Reading the interface between a minibinder and an SCP2 domain

A phenylalanine on one of the target's helices offered its ring to three binder side chains at once, beside a broad hydrophobic surface bordered by charged residues. The target was an SCP2 domain-containing protein, and the binder a 64-residue minibinder with two helices. Every structure and outcome here was a prediction, with no experimental measurement behind it.

Target sequence: MQERLTANHIAEQVFDHMVPKILVEQPDIARRVNAVIGIELTGENGGYWTLDLTDTPVIERGKTKEPKCTLTAQVDDFRDLLTNGSVRAALDAFKKKRIQASGHLPTILKLEVLLKSLSKQNNVVA

Starting binder: EEKEKFIKLFGKFSDESEKEFKELFAEFREENPEEEEEEVEEQVRSIVTILSAFRALRVLYLNN

Folding the sequences together gives this model.
């Protein structure tokens, strides 16, 4: 019985399955970011993904383009933050240098603004 | 559909994180008065934003 697939394969599930699906289904959201983002997960079952959120949104294994900004984390910390994380947990990991974001960070922060504005448009409004 | 669900989930996680972030940043400034607070804030906000997006994706797919 499979019970720990998510624990050992969280990066694969997110970046090889979930992200590609959303990029195909919602390319306009990705294009509004208009940047290449690197995802570097160290440790066993980690890897590197290039998240190309420009004109033809795609995510690829390996460093296929030069990213404008990069998230770097140990894969175990990424898994834990993704499943049970909080801002305090993220800050603690950052202080221990187990997770970091680098490069042009305002690009990432723009993603939050864009997605929140779309949320207002998609509210139930008669 | 899945677009609307994703956006709602991200917004929920982002709003929860923003409140927590404001409280924690006040604590961080008191504990680290010599740190370059804007640089740290920008990095942690960026990390939380990315995590919120991926958390929303994960929840979306677990519900499907």
């Amino acid at each position: 019985m499979q019970e720990r697939l998510t624990a050992n394969h969280i990066a694969e599930q997110v970046f090889d399955h979930m992200v590609p699906k959303i990029l195909v289904e919602q390319p306009d959201i990705a294009r509004r970011v208009n940047a290449v983002i690197g995802i570097e997960l160290t440790g066993e079952n980690g890897g590197y993904w290039t998240l190309d959120l420009t004109d033809t949104p795609v995510i690829e294994r390996g460093k296929t383009k030069e990213p404008k900004c990069t998230l770097t984390a140990q894969v175990d910390d990424f898994r834990d933050l993704l499943t049970n994380g909080s801002v305090r947990a993220a800050l603690d990991a950052f202080k221990k240098k187990r997770i970091q974001a680098s490069g042009h960070l305002p690009t990432i922060l723009k993603l939050e603004v864009l997605l929140k504005s779309l949320s207002k448009q998609n509210n139930v409004v008669a | 559909e899945e677009k609307e669900k994703f956006i709602k989930l991200f917004g929920k996680f982002s709003d929860e994180s923003e409140k927590e972030f404001k409280e924690l940043f006040a604590e961080f400034r008191e504990e680290n008065p010599e740190e370059e607070e804007e640089e740290v804030e920008e990095q942690v906000r960026s990390i939380v934003t990315i995590l919120s997006a991926f958390r929303a994706l994960r929840v979306l797919y677990l519900n499907n």

In each round a script made swaps in the running best. Swapped residues always belonged to the binder, and the partners they touched to the target.

Round 1 combined E2P, E42G and I47F. E2 had grazed E25, while on the second helix E42 lay against L105 and I47 against I99 and Q100. The binder was predicted to be on par with the running best. The pose shifted, P2 and G42 had no lasting partners, and F47 met A90, L91 and F94, perhaps trading one hydrophobic patch for another.

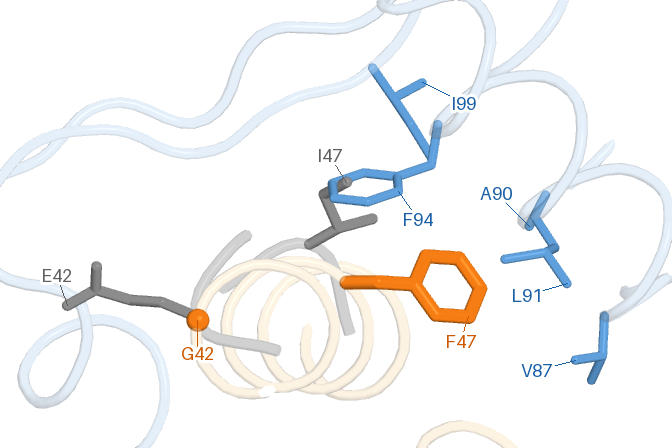
I47F and E42G with target A90, L91 and F94, showing old side chains in gray, new ones in orange and target residues in blue. Throughout, dashed lines are the polar contacts of just the one model drawn; some don't hold up in repeat predictions, and the text doesn't count them.

Round 2 tried I47T at the isoleucine touching I99 and Q100. The prediction read as a probable loss in affinity. No reliable pose emerged, but threonine was plausibly too small and polar for this hydrophobic position.

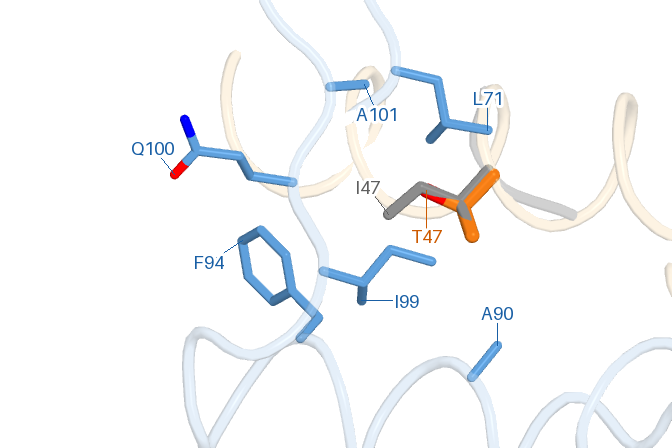
I47T among target L71, F94, I99 and Q100.

Round 3 joined S14A, V40F and Q43F. S14 had hydrogen-bonded to E112, V40 touched F94, and Q43 touched F94 and L105. Under these swaps, predicted affinity moved downward. The binder could not be placed with confidence. Two new rings may have crowded target F94, though the missing hydroxyl could also have mattered.

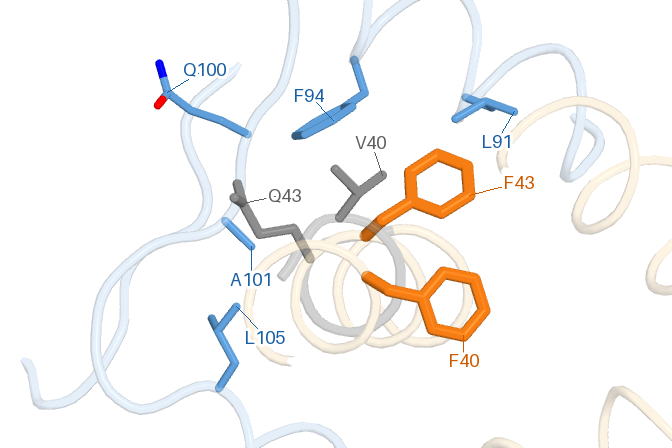
Q43F and V40F laid onto the earlier pose, near target F94 and L105.

Round 4 made E42I, replacing the glutamate beside L105. Modelled association was level with the running best. In a shifted pose I42 found no stable partner, while binder F6 reached target L105 and P106. The glutamate's contact therefore seemed dispensable.

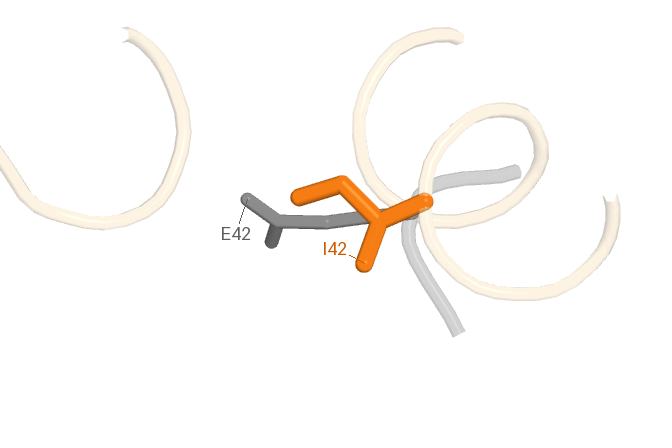
E42I, with no target residue near enough to draw.

Round 5 isolated Q43F, at the glutamine against F94 and L105. The swap reduced predicted affinity. The binder shifted, and F43 kept only F94. A rigid ring apparently fitted less well than a slender, flexible amide.

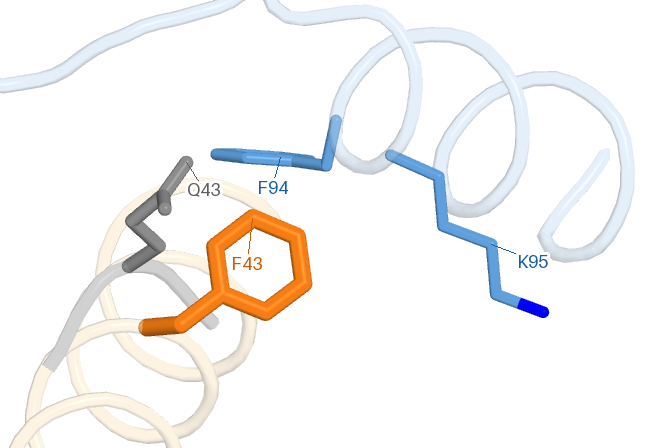
Q43F beside target F94 and K95.

Round 6 made Y61R near the binder's C-terminus, where tyrosine rested on M18 and K21. Binding was expected to be about as tight as before. R61 retained M18, and binder Q43 gained a hydrogen bond to the backbone of target A101. Arginine's long stem may have partly replaced the ring.

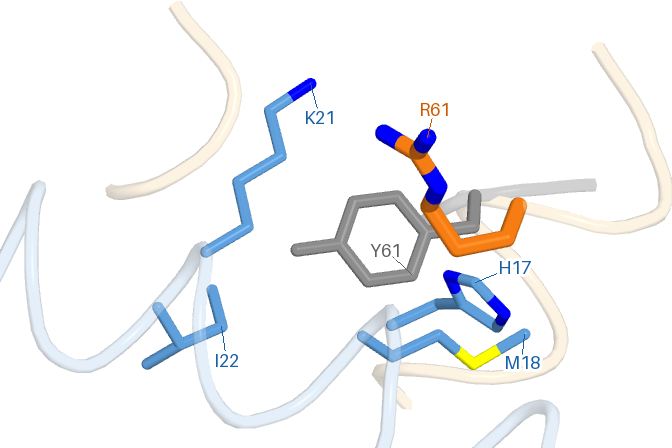
Y61R near target M18 and K21.

Round 7 tried S46D, at a second-helix serine touching I108. The computation suggested no real difference. D46 lay against F94 in an altered pose, so the binder may have accommodated the charge by moving.

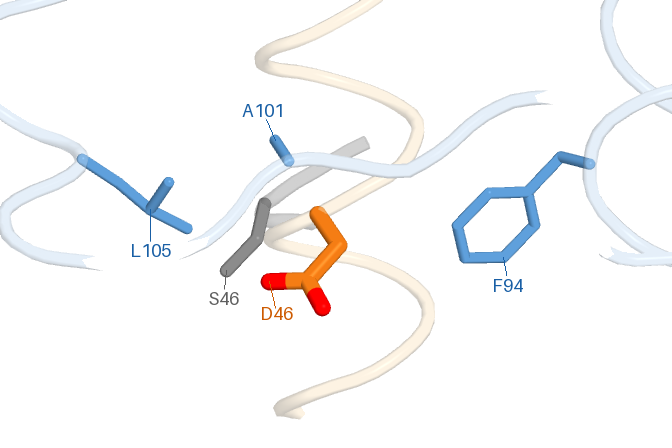
S46D with target F94, A101 and L105.

Round 8 combined D15F, E42D and T49N. D15 had formed a salt bridge with K116, E42 touched L105, and T49 touched I108 and E112. Computed affinity fell. As the pose shifted, the new phenylalanine had no steady partner, D42 grazed L109, and N49 hydrogen-bonded to E112. The bridge from binder E27 to target R88 also disappeared. Lost charge pairing was a plausible cause, though no single swap could be blamed.

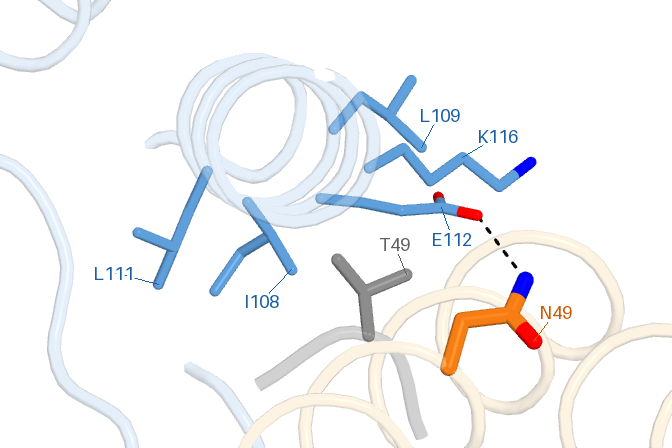
T49N near target I108, L109 and E112.

Round 9 brought F6M, V40I and E42L, whose original residues touched L115, F94 and L105 respectively. Predicted association matched the running best. The pose changed and M6 moved to P106, while I40 and L42 kept the old partners. These positions seemed to tolerate some variety in hydrophobic shape.

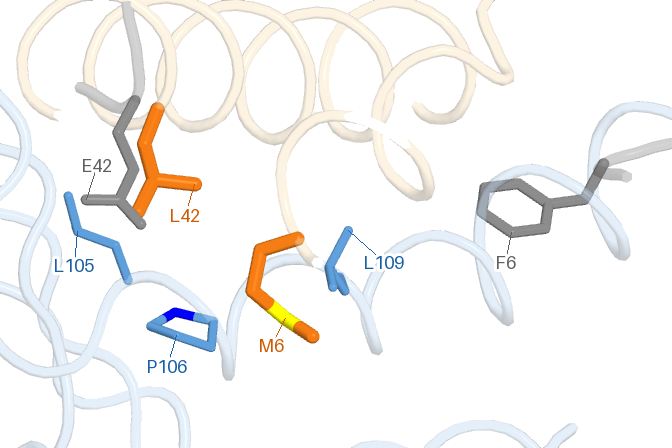
F6M and E42L with target L105, P106 and L109.

Round 10 placed K3R, F10M and E27A on the first helix. K3 had touched Q26 and I29, F10 lay on E112 and L115, and E27 paired with R88. Together the swaps lowered predicted affinity. No trustworthy pose remained to explain this, although removing both a ring and a salt bridge may have been costly.

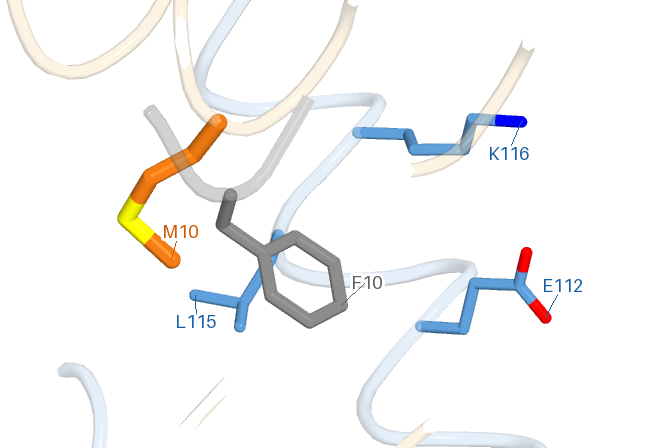
F10M laid onto the earlier pose, beside target E112, L115 and K116.

Round 11 tried E20D. E20 had touched S86 and V87 and hydrogen-bonded to the backbone of V87 and R88. The binder was modelled as roughly equal to the running best, still the starting design. The shorter D20 kept only V87, while binder T49 gained a hydrogen bond to target E112, possibly in compensation.

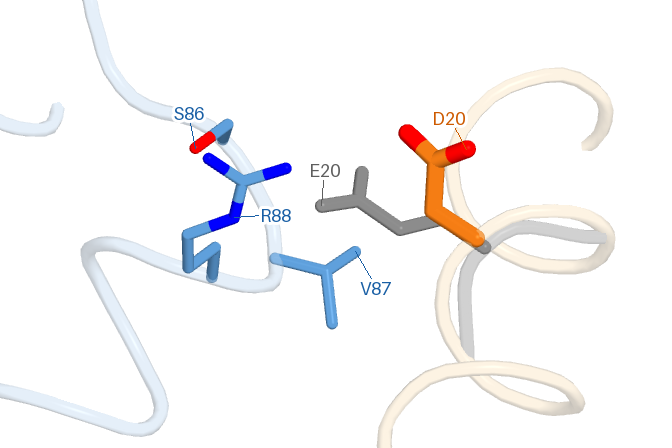
E20D beside target S86, V87 and R88.

Round 12 made L24E, at a first-helix leucine lying on V87 and R88. The prediction pointed to a gain in affinity, and this became the running best. E24 kept both partners and added a salt bridge to R88, while binder Q43 gained a hydrogen bond to the backbone of target A101. Glutamate probably suited this spot because its methylenes preserved packing while its tip answered arginine's charge.

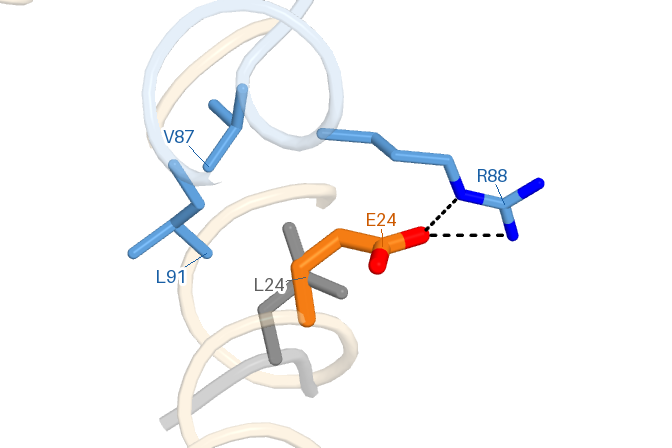
L24E with target V87, R88 and L91.

Round 13 combined I7L, Q43E and L57F. I7 had touched I29, L118 and S119; Q43 had met F94 and L105 and bonded to A101; L57 had lain on M18, V19 and I22. Predicted affinity scarcely moved. L7 exchanged I29 for L115 and bonded through its backbone to S119, E43 kept the A101 bond, and F57 retained only I22. Gains and losses may have cancelled.

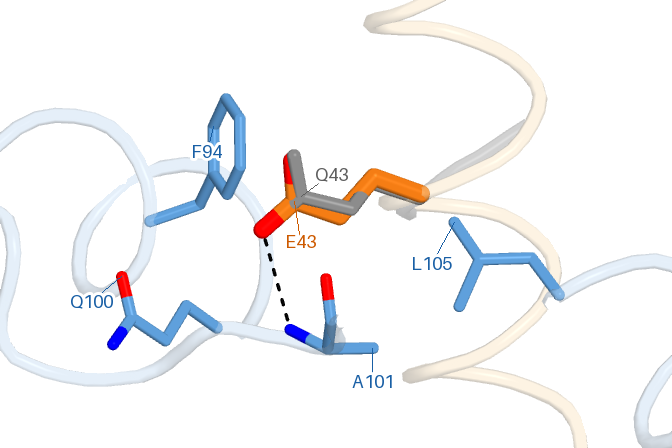
Q43E among target F94, Q100, A101 and L105.

Round 14 returned to E20D, now alongside E24, again shortening the glutamate bonded to the backbone of V87 and R88. Association was predicted to be favored over the running best, and the swap was kept. D20 again touched only V87, while binder L57 and L60 gained target V14 and M18 respectively. Local contacts did not explain the improvement. Since the swap had been neutral beside L24, its value apparently depended on the neighbor one helical turn away.

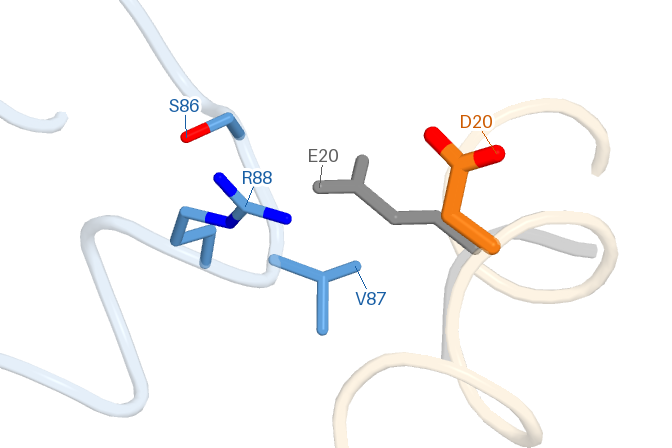
E20D with target S86, V87 and R88.

Round 15 tried Y61F, at a tyrosine now resting on Q13, H17 and M18. The swap weakened predicted binding. F61 held only M18, and the new contacts of binder L57 and L60 vanished. As arginine had been tolerated earlier, this position may have preferred a polar tip.

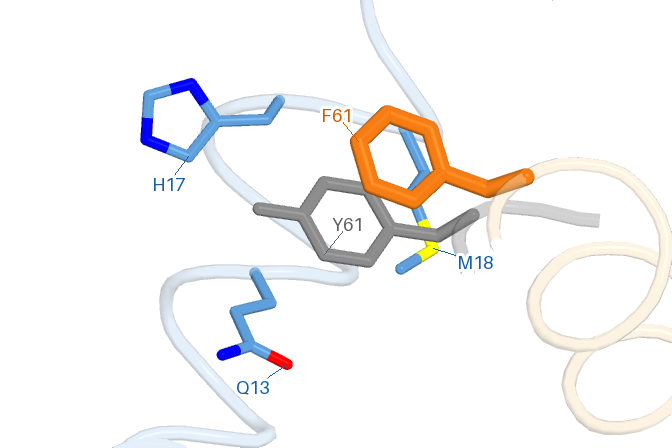
Y61F near target Q13, H17 and M18.

Round 16 joined K3R, I7L and R58I. K3 had touched Q26, I7 lay on L118 and S119, and R58 brushed several residues, including V14 and L82. The binder was predicted to be far looser than the running best. I58 settled on V14, M18 and L82, but R3 and L7 lost steady contact, and binder F10 moved from target E112 to L82 and T83. The first helix seemed displaced, with no single swap identifiable as the cause.

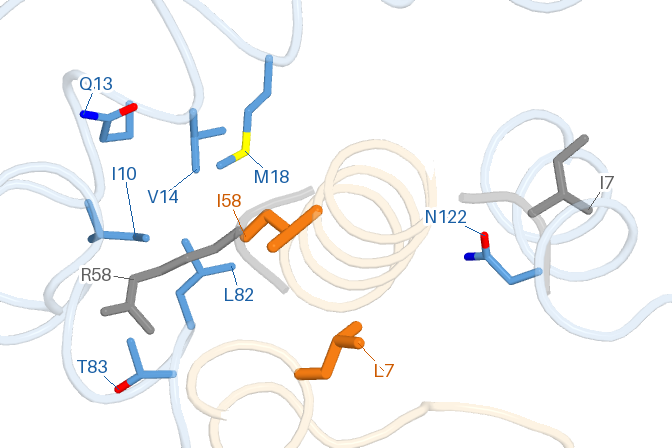
R58I and I7L with target V14, M18, L82 and N122.

Round 17 made Q43E alone, at the glutamine touching F94, Q100 and L105 and bonded to the backbone of A101. The computed verdict was a probable large loss in affinity. No dependable pose was found. Burying a charge may have been costly, but the same swap had been tolerated in round 13, so any penalty seemed to depend on the rest of the binder.

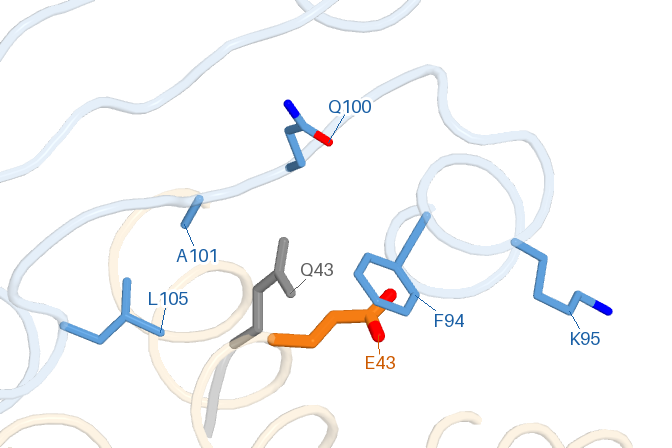
Q43E laid onto the earlier pose, near target F94, A101 and L105.

Round 18 combined S17A, E35F and E36D. S17 had grazed V87, while E35 and E36, in the loop between the helices, had no regular partners. Predicted affinity moved sharply upward, and all three swaps were carried forward. A17 still grazed V87 and D36 stayed free, but F35 lay against F94 and K95. Binder K3 gained a salt bridge to target D28, while binder E31 lost its bridge to K95. A ring meeting another ring and a lysine stem was an attractive explanation, although E35F was never tested alone.

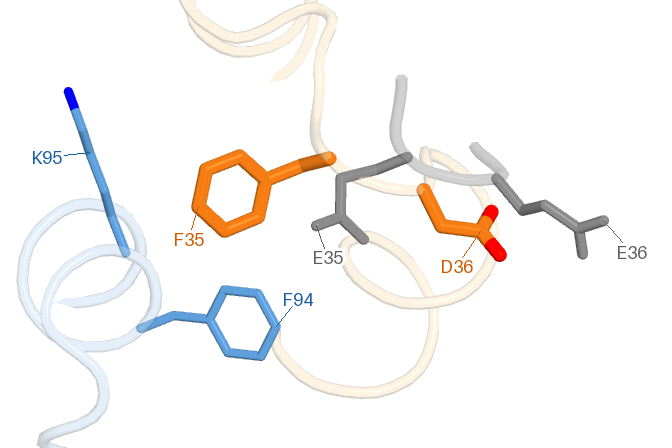
E35F and E36D with target F94 and K95.

Round 19 tried Q43H, where glutamine touched F94 and bonded to the backbone of A101. Modelled association was strongly disfavored relative to the running best. H43 kept those contacts and added L105, yet binder F35, F6 and I50 lost target F94, I29 and I37 respectively. The imidazole may have fitted locally at the expense of packing elsewhere.

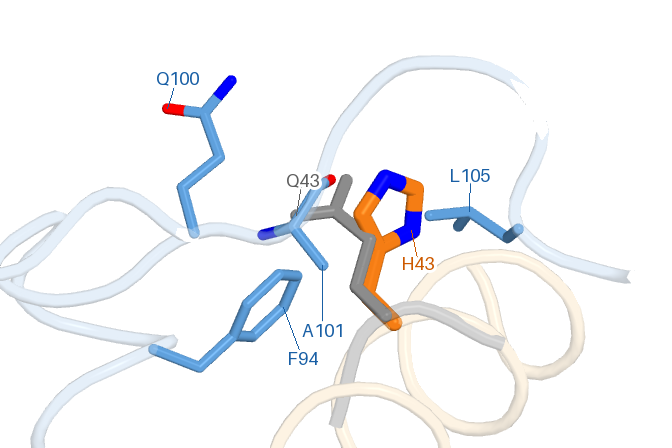
Q43H among target F94, Q100, A101 and L105.

The best design overall came from round 18. It carried S17A, E20D, L24E, E35F and E36D, and was predicted to bind far better than the start.

Final binder: EEKEKFIKLFGKFSDEAEKDFKEEFAEFREENPEFDEEEVEEQVRSIVTILSAFRALRVLYLNN

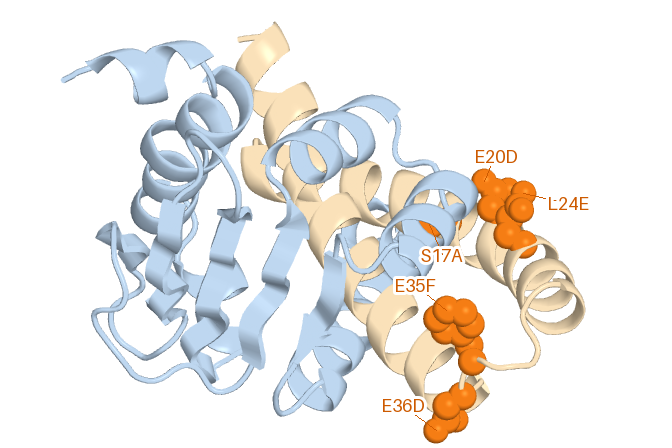
The final complex, with the target pale blue, the binder pale orange and side chains changed from the start as orange spheres.

The predictions favored a hydrophobic second helix, with binder I47 against target L71 and I99, L51 against F78 and L81, and F54 against V14, V19 and F78, although positions 51 and 54 were never varied. On the first helix, binder I7 and F10 covered target L118 and L115, while acidic residues met the basic rim: binder D15 paired with target K116, and E24 and E27 with target R88. Aspartate was preferred at binder position 20 once E24 was present. Around target F94, the favored arrangement was glutamine at position 43, bonded to the A101 backbone, and a loop carrying F35, with credit shared among its companion swaps.

Binder position 42 appeared forgiving. The predictions argued against a small polar residue at 47, a ring or a lone swap to glutamate at 43, and removal of the polar tip at 61. They also disfavored combinations that broke the rim's salt bridges or dislodged the first helix.